Interviewer: The target is the InlB B-repeat-containing protein from Tannerella forsythia, possibly just one domain of it: KAWTPANGTATTYTVTNLSAETTVTVAFEAIPAPPPPPPSPVKHRVHFSHTGSGALTATVDNAPIQTGAEVEAGKTVVFTAAPAAGHRVKAWTPANGTATTYTVTNLSAETTVTVAFEAIP

The starting minibinder is: NEMERMERQMAVYNSAMSMLEVLQDQAEAKDDEEAFEASKRTFENILEFVESPRIRRRFMRALRRAEREFRRLRRQQ

Computed backbone of the complex, before any changes:
Amino acid sequence: KAWTPANGTATTYTVTNLSAETTVTVAFEAIPAPPPPPPSPVKHRVHFSHTGSGALTATVDNAPIQTGAEVEAGKTVVFTAAPAAGHRVKAWTPANGTATTYTVTNLSAETTVTVAFEAIP
Amino acid sequence: NEMERMERQMAVYNSAMSMLEVLQDQAEAKDDEEAFEASKRTFENILEFVESPRIRRRFMRALRRAEREFRRLRRQQ
Repeated sequence: KAWTPANGTATTYTVTNLSAETTVTVAFEAIPAPPPPPPSPVKHRVHFSHTGSGALTATVDNAPIQTGAEVEAGKTVVFTAAPAAGHRVKAWTPANGTATTYTVTNLSAETTVTVAFEAIP
Repeated sequence: NEMERMERQMAVYNSAMSMLEVLQDQAEAKDDEEAFEASKRTFENILEFVESPRIRRRFMRALRRAEREFRRLRRQQ
């Protein structure tokens, strides 16, 4: 579909009257300093590991992280446990649950998460 | 910077390899379909972050082999 004409880039300027004799005083103003850079975000290390047979992955904004990664404060870290065949989640630490996901919201401190897998009898 | 980018890709590769090992184990053991599909979803999400198309294709081929084996064994039951 064609671009609409209303979005044209025509440049128009008006020439002002220059007939009067004018004493021009040119003042060179200093170029304003650029704005200060934003403060560096606070980050916290996130540690995670597993015991037993399976895999534990962690993501921030859906992107995988390695254990020991520095993660921006306030972020959500999602941990996903994938038990090996014949195994299940025994417990998360510190949450002490058996679900296959564990979520840390509003990251506010250095955090350590573990999951233990156990064989199903 | 380039070092940070490479470190992030290594995290992606390590996560993908870990999940592929679980998927292969689940397929060979004829694990529960829900467990296999959950592992597959996690793996596919990780692959979205693999920058190299060549490496992503190799991971995808491995996933397809595991999925084919999983479905073949379940049909035999």

Designer: All structures and binding effects here are computed rather than measured, and may be mistaken.

Interviewer: What happens with S18W and M19F in the binder's first helix?

Designer: Predicted affinity is much lower. In the starting design, Ser18 grazes the target's Ala55, while Met19 rests against its Thr57 and Ala82. The mutant cannot be placed reliably. Two aromatic side chains may be too bulky against these target strands.

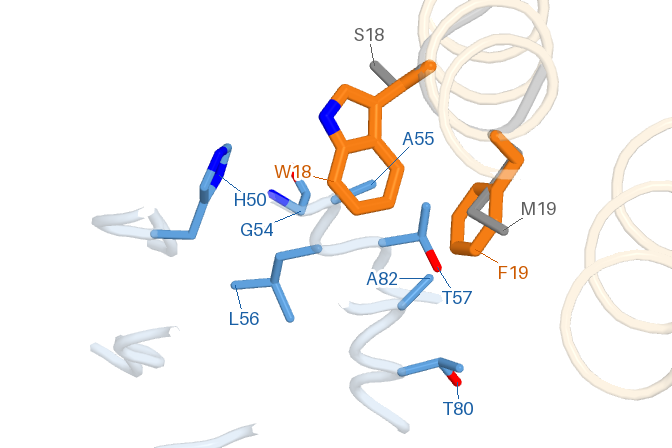
M19F and S18W, overlaid on the earlier pose near target Ala55, Thr57 and Ala82, with old side chains gray, new ones orange and target residues blue. Each close-up shows one of several predicted models, with close polar atoms joined by dashes; the text follows the consensus of the predictions, so the two can differ.

Interviewer: What about M10I with D31Y?

Designer: This pair gives far lower predicted affinity. Met10, in the first helix, only brushes target Gln66, and Asp31, in a binder loop, lies against target Ala85. The mutant's position is uncertain, so the contacts don't reveal which mutation matters.

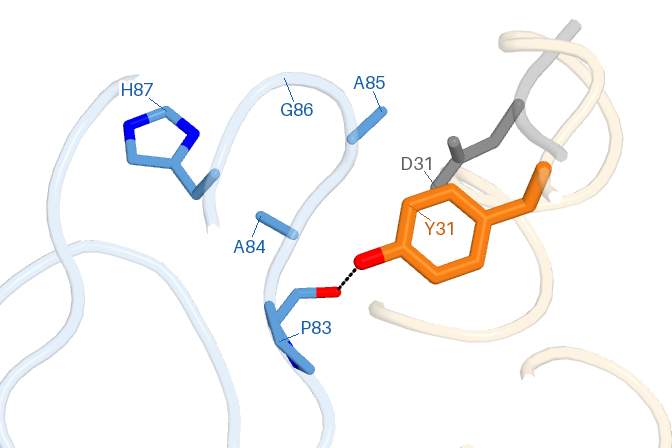
D31Y beside target Ala84, Ala85 and Gly86.

Interviewer: And A11L with Q26Y, both in the first helix?

Designer: Predicted affinity ends up much lower. Ala11 nestles against target Ile65 and Gln66, whereas leucine meets Pro64 and Ile65. Tyr26 keeps glutamine's hydrogen bond to the target's Pro83 backbone. The binder shifts, bringing its Ser15 onto target Pro64 and its Thr42 onto target Thr80, but its Met19 loses target Thr57 and Ala82, and its Val22 loses target Gly54. The added bulk probably unseats the helix.

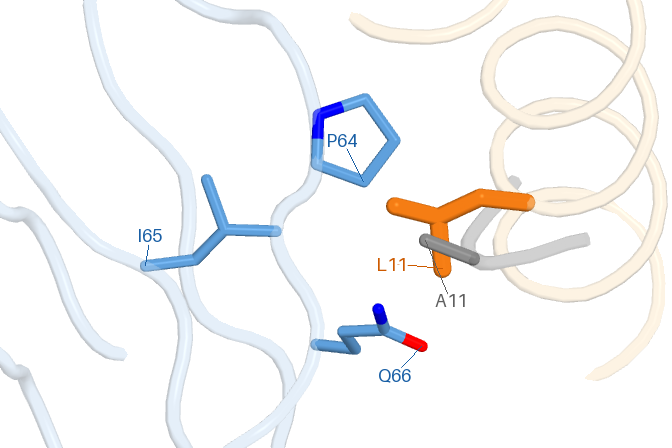
A11L beside target Pro64, Ile65 and Gln66.

Interviewer: How do E7Q and F49L fare?

Designer: They leave predicted affinity far lower, with no dependable binding arrangement. Glu7, in the first helix, hardly reaches target Gln66, but Phe49, in the second, covers the target's Asn62, Ala63 and Pro64 loop. Aromatic rings sit well against proline, so losing the ring is a plausible cause.

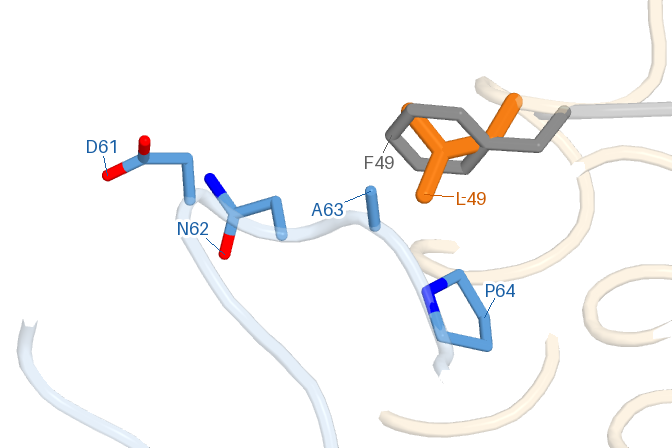
F49L beside target Asn62, Ala63 and Pro64.

Interviewer: Suppose the binder takes M10F and S15K.

Designer: Predicted affinity is then much lower. Met10 skims target Gln66, while Ser15, on the same helix, sits lightly against target Thr57, Pro64 and Ile65. The mutant finds no clear placement. A light contact need not mean spare room, and lysine may be too long here.

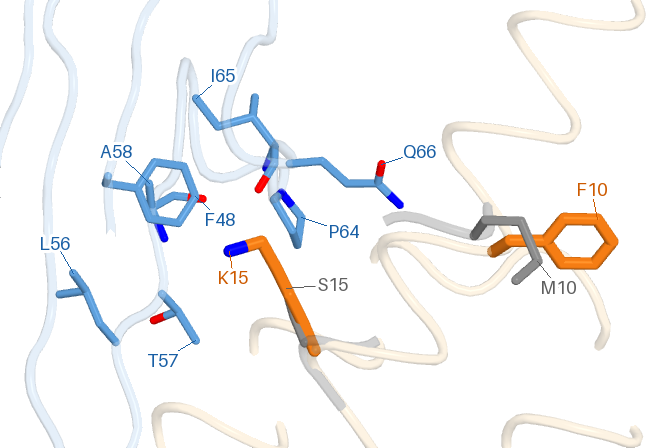
S15K and M10F, overlaid on the earlier pose near target Thr57, Pro64, Ile65 and Gln66.

Interviewer: What do E48A and L73V do?

Designer: Predicted affinity is much higher, and this mutant becomes the incumbent. Neither position 48, in the second helix, nor 73, near the binder's tail, touches the target consistently before or after, so contacts don't explain the gain. Alanine favors helices and might steady the fold, but neither mutation is tested alone.

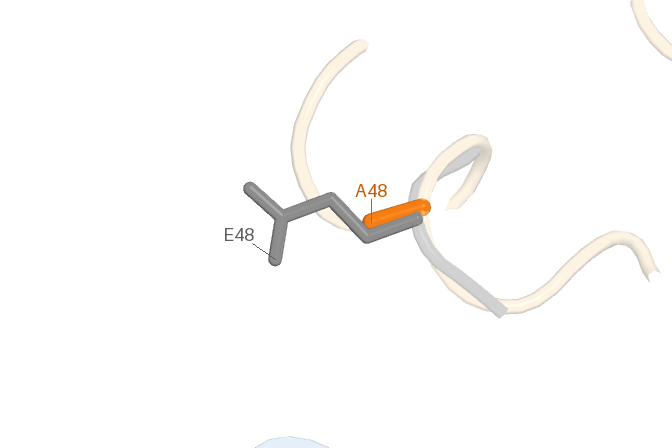
E48A, with no target residue close enough to draw.

Interviewer: On that incumbent, what about N14Q and V22L?

Designer: The result is far lower predicted affinity. In the first helix, Asn14 just reaches target Gln66, while Val22 fits against target Gly54, Ala55 and Ala82. The mutant's pose is unresolved. Such small target residues let a helix approach closely, and leucine may hold it too far away.

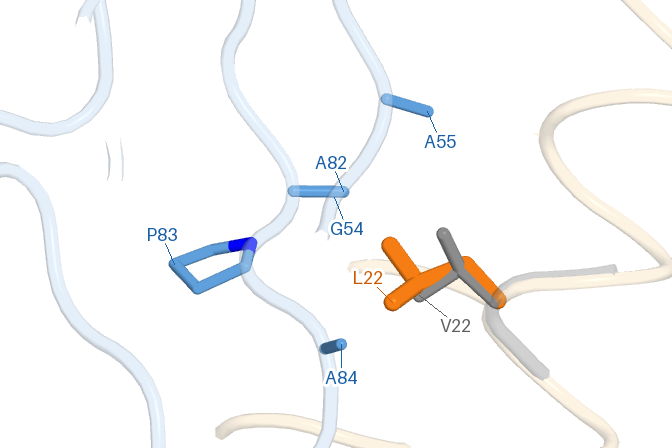
V22L, overlaid on the earlier pose near target Gly54, Ala55 and Ala82.

Interviewer: How about D31Q with I46E?

Designer: Predicted affinity falls well below the incumbent's. Gln31 only grazes target Ala85 and Gly86, where aspartate leans on Ala85. In the second helix, Ile46 presses on target Pro64, but glutamate merely brushes Thr57. The binder moves, gaining contacts with target Ala55, Ala82 and Ala84, while its Ala11 and Val12 lose the target's Pro64 to Gln66 stretch. A charge probably suits that proline poorly.

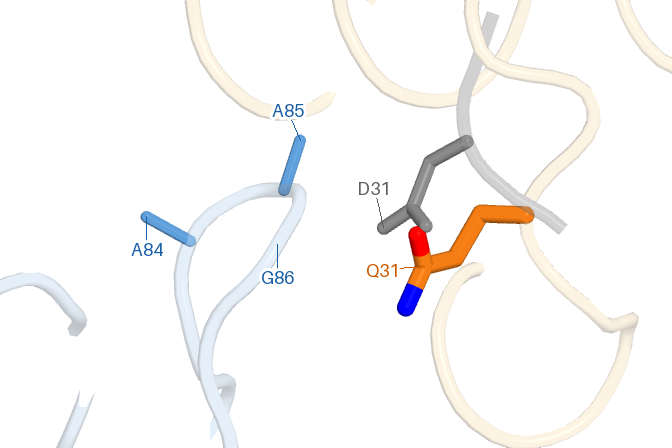
D31Q beside target Ala84, Ala85 and Gly86.

Interviewer: And S15L together with S18F?

Designer: Much lower predicted affinity. Ser15 lightly touches target Thr57, Pro64 and Ile65, and Ser18 target Ala55. Greasy replacements might seem to offer more contact, yet the mutant has no trustworthy pose. As with lysine at 15 and tryptophan at 18, I suspect crowding.

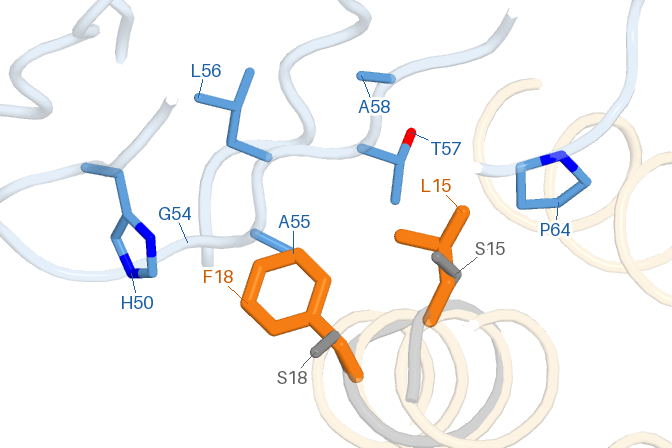
S15L and S18F, overlaid on the earlier pose near target Ala55, Thr57 and Pro64.

Interviewer: Where do E7R and D25E leave things?

Designer: Predicted affinity is lower. Arg7 skims target Gln66 just as glutamate does. Glu25, further along the first helix, keeps aspartate's hydrogen bond to the target's Ala85 backbone and also leans on that residue. However, binder Val22 loses target Ala82, suggesting that the longer side chain nudges the helix.

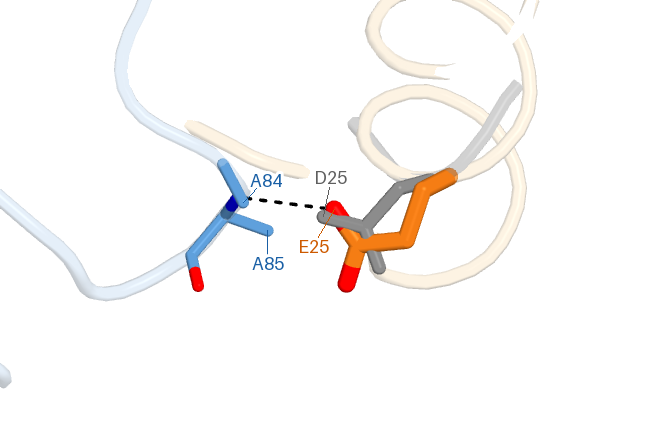
D25E beside target Ala84 and Ala85.

Interviewer: What comes of E7D and V22M?

Designer: They make predicted affinity much lower. Asp7 loses the faint touch on target Gln66. Met22 keeps valine's contacts with target Gly54, Ala55 and Ala82 and adds Ala84. The contacts don't readily explain the drop, though methionine, like leucine, may fit less snugly than compact valine.

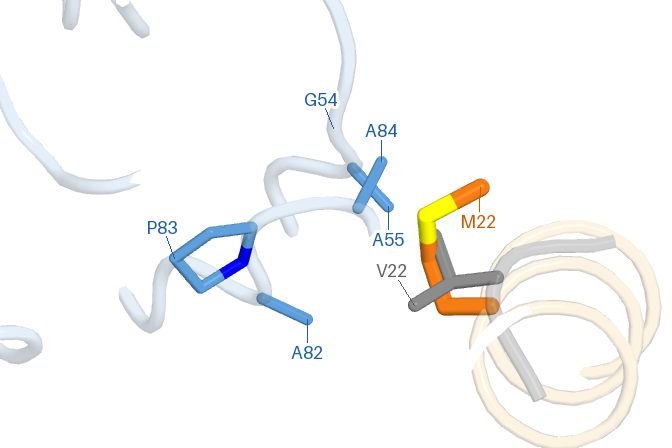
V22M beside target Gly54, Ala55, Ala82 and Ala84.

Interviewer: What if the mutations are Q26N and D31E?

Designer: Predicted affinity is far lower. Gln26 hydrogen-bonds to the target's Pro83 backbone, whereas the shorter asparagine bonds to Ala85's instead. Glu31 stays against target Ala85 and adds a bond to the Gly86 backbone. Extra hydrogen bonding is apparently not enough, and geometry may matter more.

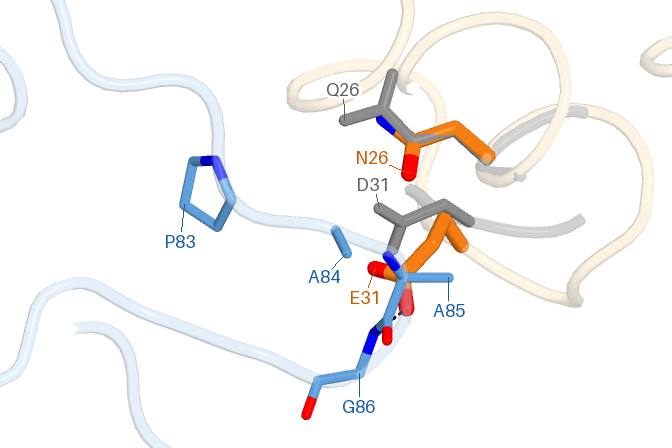
D31E and Q26N beside target Pro83, Ala85 and Gly86.

Interviewer: How does the binder respond to S15I and D25V?

Designer: With much lower predicted affinity, and no settled pose. Valine's side chain cannot make Asp25's hydrogen bond to the target's Ala85 backbone. Isoleucine also puts bulk where Ser15 faces target Thr57, Pro64 and Ile65. Either could be responsible.

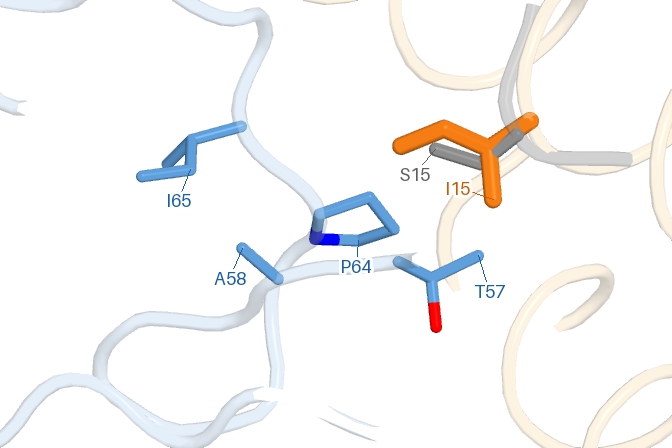
S15I, overlaid on the earlier pose near target Thr57, Pro64 and Ile65.

Interviewer: And D31W with F49I?

Designer: Predicted affinity comes out far lower. Tryptophan replaces the small Asp31 beside target Ala85, and isoleucine removes the Phe49 ring from target Asn62, Ala63 and Pro64. The new contacts can't be determined, but like leucine, isoleucine may be a poor substitute for that flat surface.

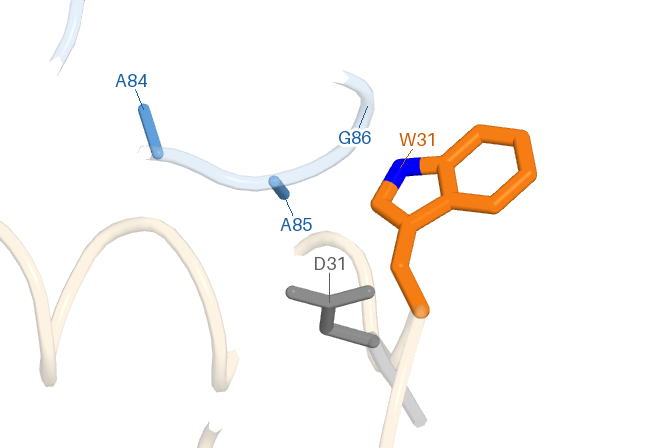
D31W, overlaid on the earlier pose near target Ala84, Ala85 and Gly86.

Interviewer: What about M19V and F70Y?

Designer: Predicted affinity is higher, making this the new incumbent, with both mutations joining E48A and L73V. Met19 rests on target Thr57 and Ala82, while valine only brushes Ala55 and Thr57. Position 70, in the third helix, has no lasting target contact either way. Binder Gln26 gains contact with target Ala85. A smaller residue at 19 may let the helix settle better, though F70Y could contribute too.

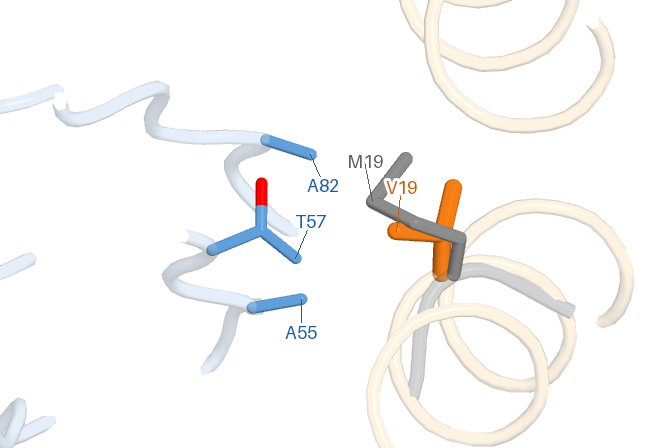
M19V beside target Ala55, Thr57 and Ala82.

Interviewer: From there, what do K40R and E69R give?

Designer: Lower predicted affinity. These positions, in the binder's second and third helices, make no persistent target contact before or after. The binder becomes more positively charged, but the contacts offer no explanation.

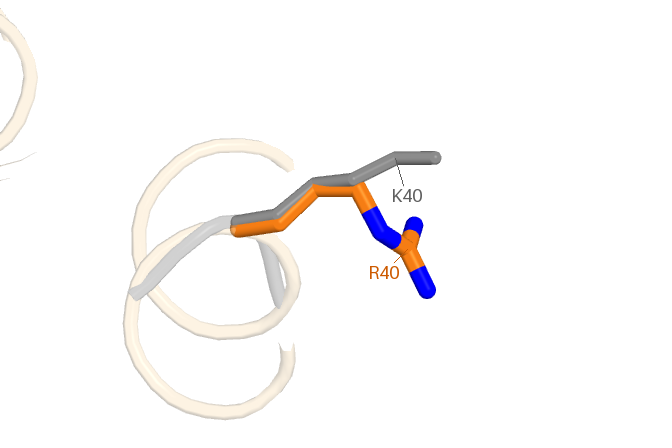
K40R, with no target residue close enough to draw.

Interviewer: How about D31K with F49L?

Designer: Predicted affinity is much lower, and the mutant's placement is unreliable. Lysine reverses Asp31's charge beside target Ala85, while leucine again takes the Phe49 ring off the target's Asn62 to Pro64 loop. Every mutant lacking either residue fares badly, though always with another mutation alongside.

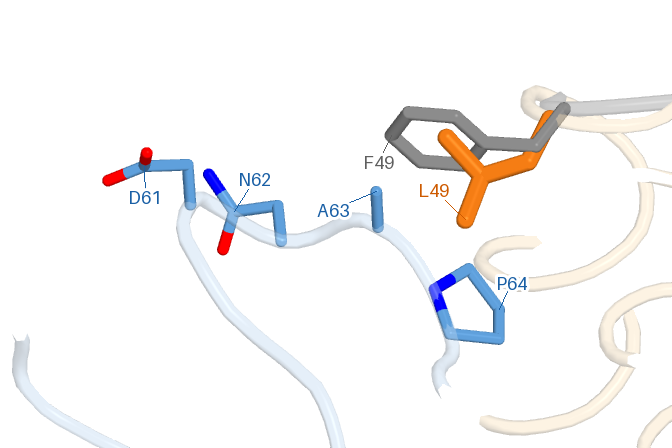
F49L, overlaid on the earlier pose near target Asn62, Ala63 and Pro64.

Interviewer: Which design is best overall?

Designer: The incumbent carrying M19V, E48A, F70Y and L73V. Its modelled interface is confident, and its predicted affinity is much higher than the starting design's. Its sequence is: NEMERMERQMAVYNSAMSVLEVLQDQAEAKDDEEAFEASKRTFENILAFVESPRIRRRFMRALRRAEREYRRVRRQQ

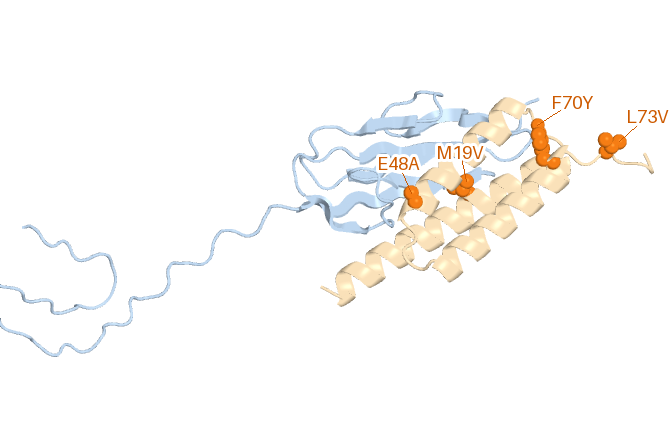
The final complex, with the target pale blue, the binder pale orange and side chains that differ from the start as orange spheres.

Interviewer: So what does this target want from a binder?

Designer: The predictions favor a close, mostly nonpolar fit, although paired mutations make each position's preference an inference. Around the target's Asn62 to Gln66 loop, they favor the binder's small Ala11, hydrophobic Val12 and Ile46, and aromatic Phe49. Against target Gly54, Ala55 and Ala82, they favor the binder's compact Val22, with small residues nearby: serine at 15 and 18, and valine at 19.

At the other end, they favor binder Asp25 and Gln26, which hydrogen-bond to the target backbone at Ala85 and Pro83 respectively, with binder Asp31 resting against Ala85. They weigh against adding bulk to the first helix's binding face, putting a charge at 46, removing the ring at 49 or changing the reach of those polar side chains. Positions away from the interface also deserve attention, since the largest predicted gain comes from residues with no steady hold on the target.